Editing a minibinder against a Microbacterium DNA mismatch repair protein

The target, a DNA mismatch repair protein from Microbacterium or possibly one domain of it: MTMTMTEQTAAALGDALRPVAVRRGLWRVVDAAGRIVGHLEARDDETGCRFIARRFHAASGRLRTIGEFWSAREAAECLRWSR

The starting binder, a helical protein of 67 residues: MSKKDKILNTVLPLMEGVDVFLKSKSARKAGMRFVLDVLKKGVKKEGLEDDPEIQNLIRQIEEFLNN

Predicted structure:
């Protein structure tokens, strides 16, 4: 899981975003300016591995779910496009 | 591996815990105050006050604490 997630995340993010492992199945995503753009979490179940994109929402103090995806690439693109 | 990564990788799970377990805004403020203390102490210890990722995170937490 972690190896596959790391490879998928690196490929999806290219030079613009950098994944940093926090723990098994959790990454923070950092942009070229050094700012955190969000977090990715991998969740496994019987139907497959989903990738959940979250961002800290300062107004509420919540880690707001931006979307859930079947690939790390889609999750990373969601973080890139959703400001 | 790096000292920055160790600090931030301690802080993110704490933020996750605040999100999961603290149900009211006032409780989340108290929890995030604790998280900010942990972050600032680690950052000061390692001399990372000028790091842009750390500055950005501190700003986000302080924005919540001040609203």
């Amino acid at each position: 899981m972690t190896m596959t997630m790391t490879e998928q995340t690196a490929a999806a993010l290219g030079d613009a975003l950098r994944p940093v492992a926090v723990r098994r199945g959790l990454w923070r995503v950092v942009d070229a300016a050094g700012r955190i753009v969000g977090h990715l979490e991998a969740r496994d179940d019987e139907t497959g591995c989903r990738f959940i994109a979250r961002r800290f929402h300062a107004a509420s103090g919540r880690l707001r779910t931006i979307g859930e995806f079947w690939s790390a690439r889609e999750a990373a693109e969601c973080l890139r496009w959703s400001r | 591996m790096s000292k920055k990564d160790k600090i931030l990788n301690t802080v993110l799970p704490l933020m996750e815990g605040v999100d999961v377990f603290l149900k009211s805004k006032s409780a989340r403020k108290a929890g995030m105050r604790f998280v900010l203390d942990v972050l600032k102490k680690g950052v000061k210890k390692e001399g990372l006050e000028d790091d842009p990722e750390i500055q950005n995170l501190i700003r986000q937490i302080e924005e919540f604490l001040n609203n």

The site is a stretch of strands and flanking loops. The binder's first helix lies across target Val22, Leu26 and Leu63, among target Arg23, Arg28 and Arg62. Its second helix reaches target Phe56 and Ser60, and its third runs from the Gly34–Ile36 loop to the Ala58–Ser60 loop. Both chains have an Arg28, so watch which is meant. Edits are always to the binder, and the starting design serves as the current lead until something beats it. Nothing here is measured; every structure and outcome is computed.

The first design changes Pro13 to Ile, Arg28 to Phe and Glu53 to Met. Pro13 rests on target Val22, binder Arg28 hydrogen-bonds to the target's Ser60 backbone, and Glu53 forms a salt bridge with target Arg28. The takeaway is that predicted binding deteriorates sharply, and no reliable complex emerges. Losing both polar side chains may be costly, but the edits cannot be separated. The starting design stays.

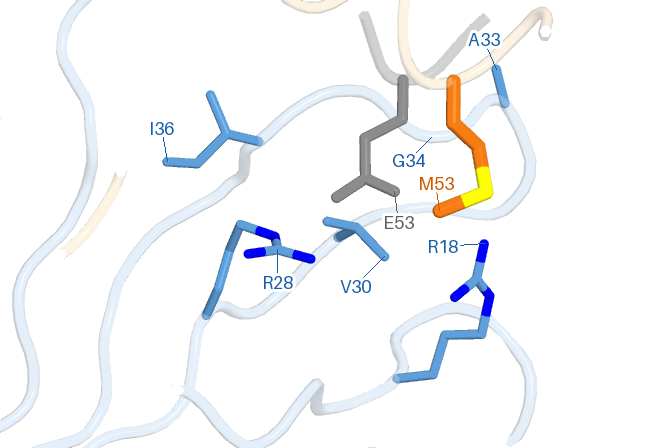
Glu53 to Met near target Arg28, Val30 and Ile36, with the old side chain gray, the new one orange and target residues blue. These views use one predicted model apiece and draw its polar contacts as dashes; the text follows the consensus of the predictions, so the two can differ.

Next comes Phe34 to Tyr, at a second-helix position with no lasting target contact. Binding holds about steady in the model, and the edit is not kept. Tyr34 also stays off the target, so its hydroxyl presumably has nothing to offer there, although binder Glu53 loses its packing against target Val30.

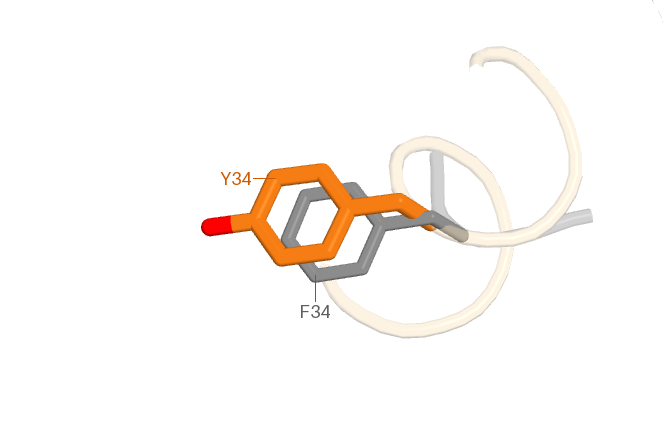
Phe34 to Tyr, with no target residue near enough to draw.

The next design combines Asp5 to Asn, Gly17 to Glu, Gly42 to Ala and Glu53 to Val. Asp5 and Glu53 both pair with target Arg28, Glu53 also touches target Val30, Gly34 and Ile36, and the glycines make no regular contact. This mutant shows enhanced predicted binding and becomes the current lead. Asn5 hydrogen-bonds to target Arg28, Val53 sits against target Ile36, and residues 17 and 42 remain outside the interface. Those salt bridges are apparently dispensable in this combination. Valine suits a greasy neighbour, and replacing glycines often steadies helices, but no one edit can claim the gain.

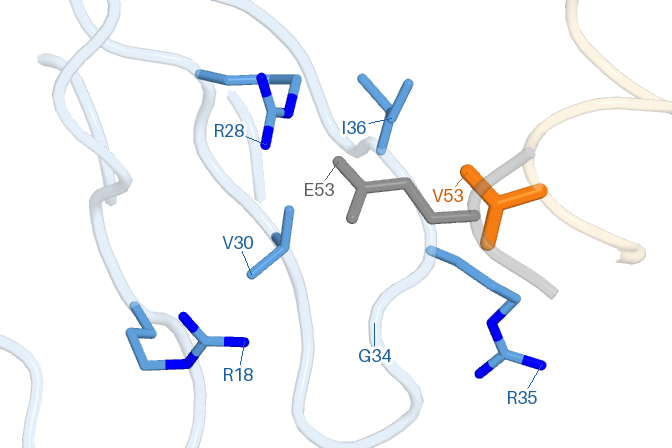
Glu53 to Val, with target Arg28, Val30 and Ile36.

Another design takes Leu12 to Ala, Asp19 to Thr, Arg28 to His and Glu63 to Tyr. Leu12 nestles among target Val22, Leu26 and His39, while Asp19 pairs with target Arg62 and bonds to the Leu63 backbone. Binder Arg28 holds target Ser60, and Glu63 touches target Ala58. Together, these edits severely impair predicted binding and are discarded. The model cannot place the binder with confidence, plausibly because hydrophobic bulk and polar anchors go at once.

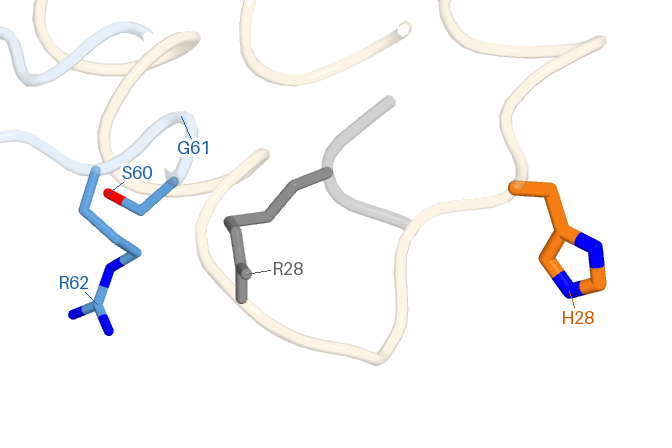
Arg28 to His, overlaid on the earlier pose beside target Ser60, Gly61 and Arg62.

Now take Phe64 to Ile alone, where the ring lies against target Ser60 and Gly61. Here predicted binding deteriorates badly, with no dependable binding mode, so Phe64 stays. Glycine leaves the target backbone exposed, and a flat ring probably covers that surface in a way a shorter, branched side chain cannot.

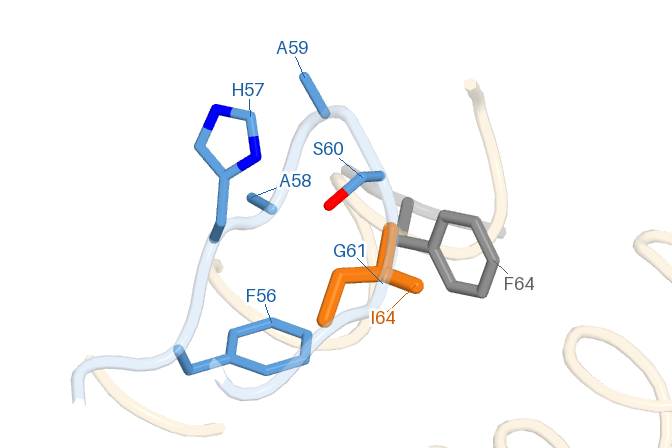
Phe64 to Ile, overlaid on the earlier pose along target Phe56 through Gly61.

The following design has Leu22 to Ala, Phe34 to Tyr and Leu57 to Gln. None of these residues consistently touches the target in the current lead. Binding rises strongly, according to the model, and all three edits carry forward. Gln57 just grazes target Ile36, while Ala22 and Tyr34 stay clear. Elsewhere, binder Met15 gains target Leu63 and binder Arg28 gains target Gly61. The binder may be settling differently, but the edited residues' own contacts do not explain so large a gain. Tyr34 was neutral alone in the starting design, which hints at the other edits or the combination.

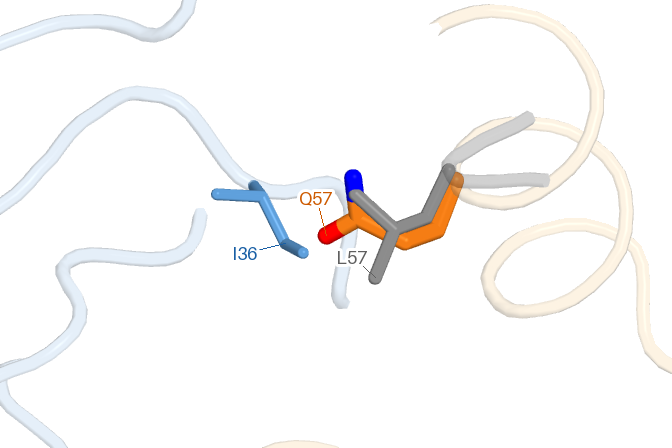
Leu57 to Gln beside target Ile36.

Then come Asn9 to Tyr, Glu16 to Tyr and Gln60 to Ile. Asn9 hydrogen-bonds to target Arg28 and the Ala21 backbone. Glu16 pairs with target Arg23 and touches Leu26 and Leu63, close to the like-charged target Glu41, while Gln60 leans on target Phe56. Predicted binding is greatly diminished in this mutant, which yields no credible complex and is dropped. A bulky tyrosine is unlikely to reproduce the short hydrogen bonds of Asn9, though the other edits may share the blame.

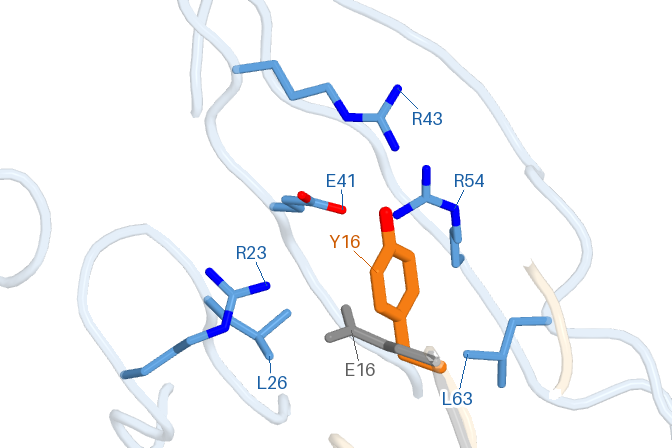
Glu16 to Tyr, overlaid on the earlier pose near target Arg23, Leu26, Glu41 and Leu63.

The next design makes only Glu16 to Val, at that same spot between target Arg23 and Glu41. This edit improves predicted binding and joins the current lead. Val16 keeps only the packing against target Leu63, giving up both the salt bridge and the nearness of like charges. The likely reading is that repulsion and the cost of partly burying a carboxylate outweighed the ion pair, whereas a small nonpolar group fits comfortably beside leucine.

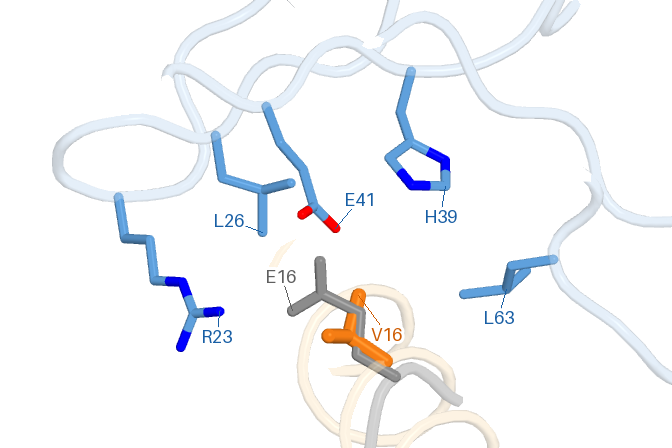
Glu16 to Val among target Arg23, Leu26, Glu41 and Leu63.

Gln57 to Tyr follows, replacing a residue that only brushes target Ile36. The upshot is that predicted binding deteriorates, and Gln57 stays. Tyr57 does pack against Ile36, so the added contact does not account for the result. Perhaps accommodating the ring disturbs how the neighbouring residues sit.

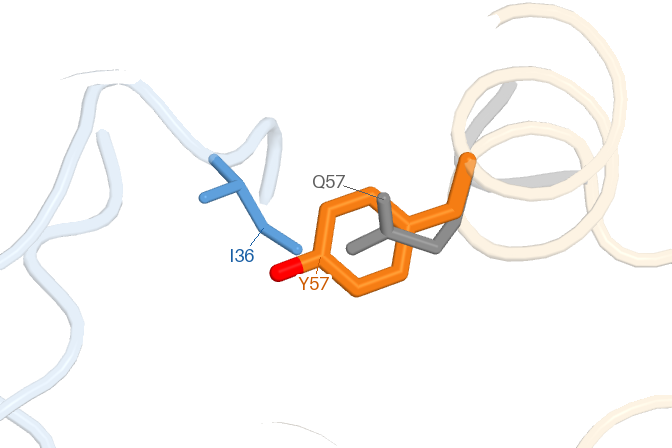
Gln57 to Tyr beside target Ile36.

The next design brings together Leu8 to Val, Asn9 to Asp and Phe64 to Leu. Leu8 lies against target Arg28 and Ile36, Asn9 bonds to target Ala21 and Arg28, and Phe64 covers target Ser60 and Gly61. Modelled binding drops steeply, no trustworthy placement is found, and the current lead stands. Losing the ring at 64 fits the earlier isoleucine result, but shortening Leu8 or charging position 9 could also matter.

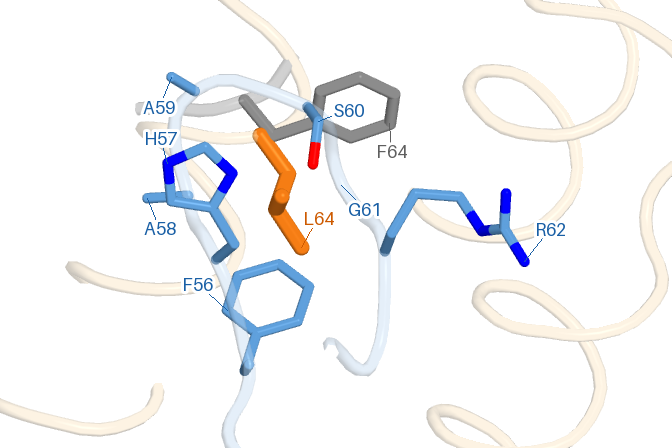
Phe64 to Leu, overlaid on the earlier pose along target Phe56 through Arg62.

Leu8 to Ala, by itself, trims the side chain spanning target Arg28 and Ile36. This mutant's predicted binding is much diminished, and Leu8 is retained. Ala8 still touches target Arg28 but no longer reaches Ile36. Binder Asn9 also loses its hydrogen bond to that arginine, and binder Val53 comes off Ile36. The leucine seems to brace a whole cluster, so its loss spreads to the neighbours.

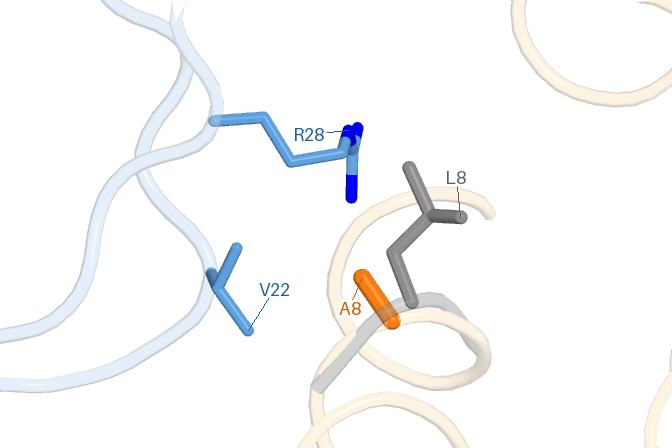
Leu8 to Ala near target Val22 and Arg28, with the old binder overlaid on the new pose.

Another design makes Asn9 to Asp, Arg28 to Gly and Val53 to Ala. Asn9 bonds to target Ala21 and Arg28, binder Arg28 lies along target Ser60 through Arg62, and Val53 meets target Ile36. Introduced together, the edits greatly impair predicted binding, leave the complex uncertain and are set aside. Aspartate might seem a good partner for arginine, but it lacks the amide that can donate to a backbone carbonyl. The other edits strip away packing, so the cause remains open.

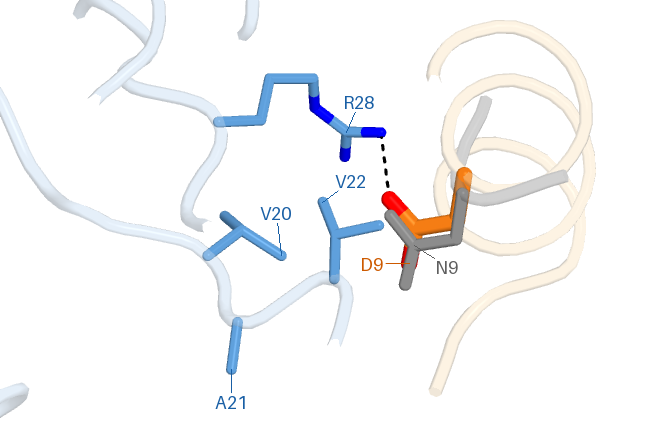
Asn9 to Asp near target Ala21, Val22 and Arg28.

Next is Val53 to Lys alone, again at the contact with target Ile36. The result is that predicted binding deteriorates sharply, so Val53 stays. Lys53 leaves Ile36, touching target Gly34 and hydrogen-bonding to the Ala33 backbone instead. That bond is probably poor compensation for the lost packing, and a positive charge may be unwelcome near target Arg28 and Arg35.

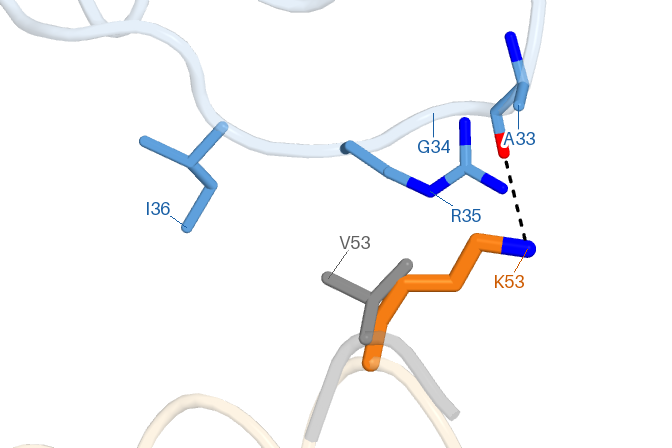
Val53 to Lys beside target Ala33 through Ile36.

The following design carries Asn5 to His, Pro13 to Val, Ile61 to Leu and Phe64 to Ile. The old residues respectively bond to target Arg28, rest on target Val22, skim target Phe56 and cover target Ser60 and Gly61. Binding falls a long way in the model, and none is kept. The binder shifts: His5 grazes target Arg35, Val13 moves onto target Arg28, Leu61 has no lasting contact and Ile64 retains only target Gly61. Binder Leu8 loses its packing and Asn9 its backbone bond, suggesting that the first helix has slipped out of register. Ile64 was already damaging alone, so the others cannot be judged individually.

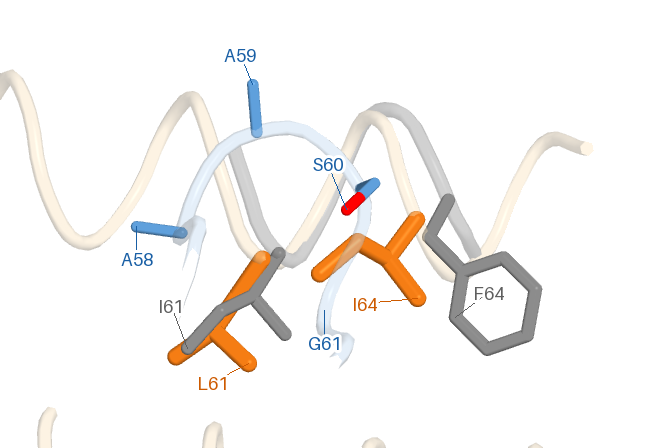
Phe64 to Ile and Ile61 to Leu near target Ala58 through Gly61, with the old binder overlaid on the new pose.

Then come Arg28 to Tyr, Gln57 to Lys, Glu63 to Lys and Phe64 to Asn. Binder Arg28 and Phe64 both contact target Ser60 and Gly61, Gln57 brushes target Ile36, and Glu63 touches target Ala58. Predicted binding is heavily diminished, with no convincing complex, and the current lead is unchanged. Losing both side chains at Gly61 is a plausible cause, and extra lysines may sit poorly against an arginine-rich target.

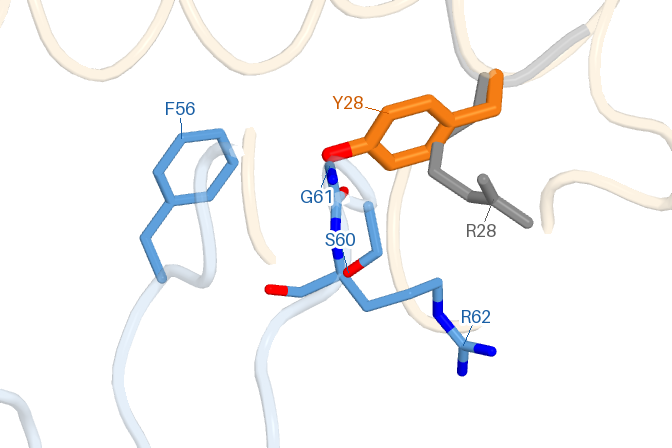
Arg28 to Tyr, overlaid on the earlier pose near target Phe56, Ser60, Gly61 and Arg62.

Asn67 to Tyr alters the binder's C-terminal residue, which hydrogen-bonds to the target's Ala59 backbone. The edit has essentially no effect on predicted binding and is not adopted. Tyr67 makes no persistent contact, while binder Leu12 picks up target Arg28. A bond at a presumably mobile chain end seems to be worth little.

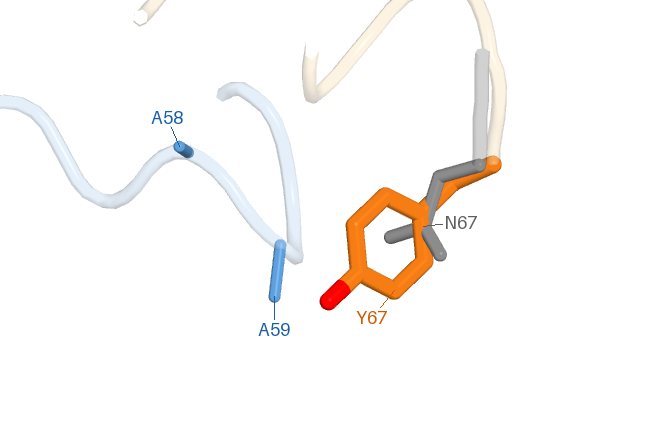
Asn67 to Tyr near target Ala58 and Ala59.

The best design overall carries Asp5 to Asn, Glu16 to Val, Gly17 to Glu, Leu22 to Ala, Phe34 to Tyr, Gly42 to Ala, Glu53 to Val and Leu57 to Gln. Its interface is modelled with confidence, and it is predicted to bind far better than the start.

Its sequence: MSKKNKILNTVLPLMVEVDVFAKSKSARKAGMRYVLDVLKKAVKKEGLEDDPVIQNQIRQIEEFLNN

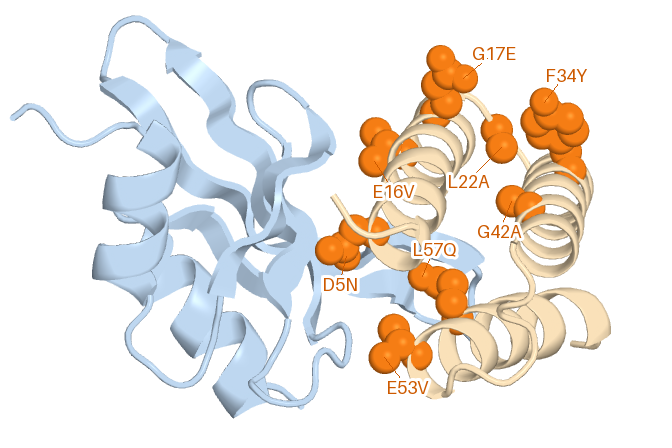
The whole final complex, with the target pale blue, the binder pale orange and side chains that differ from the start as orange spheres.

The predictions favor well-fitted nonpolar packing on this target. The clearest preferences are binder Leu8 across target Arg28 and Ile36, a compact hydrophobe at 53 against Ile36, a small uncharged residue at 16 beside target Leu63, and the Phe64 ring over target Ser60 and Gly61. Binder Leu12, Pro13, Met15 and Met32 complete the packing. Binder Asn5, Asn9, Asp19 and Arg28 supply polar contacts that look worth keeping, though none was edited alone.

The predictions argue against shrinking Leu8, replacing the ring at 64, putting lysine at 53 or tyrosine at 57, and leaving an acid at 16 near target Glu41. Position 67 appears forgiving. Despite the target's many arginines, the model does not reward a salt bridge to each of them.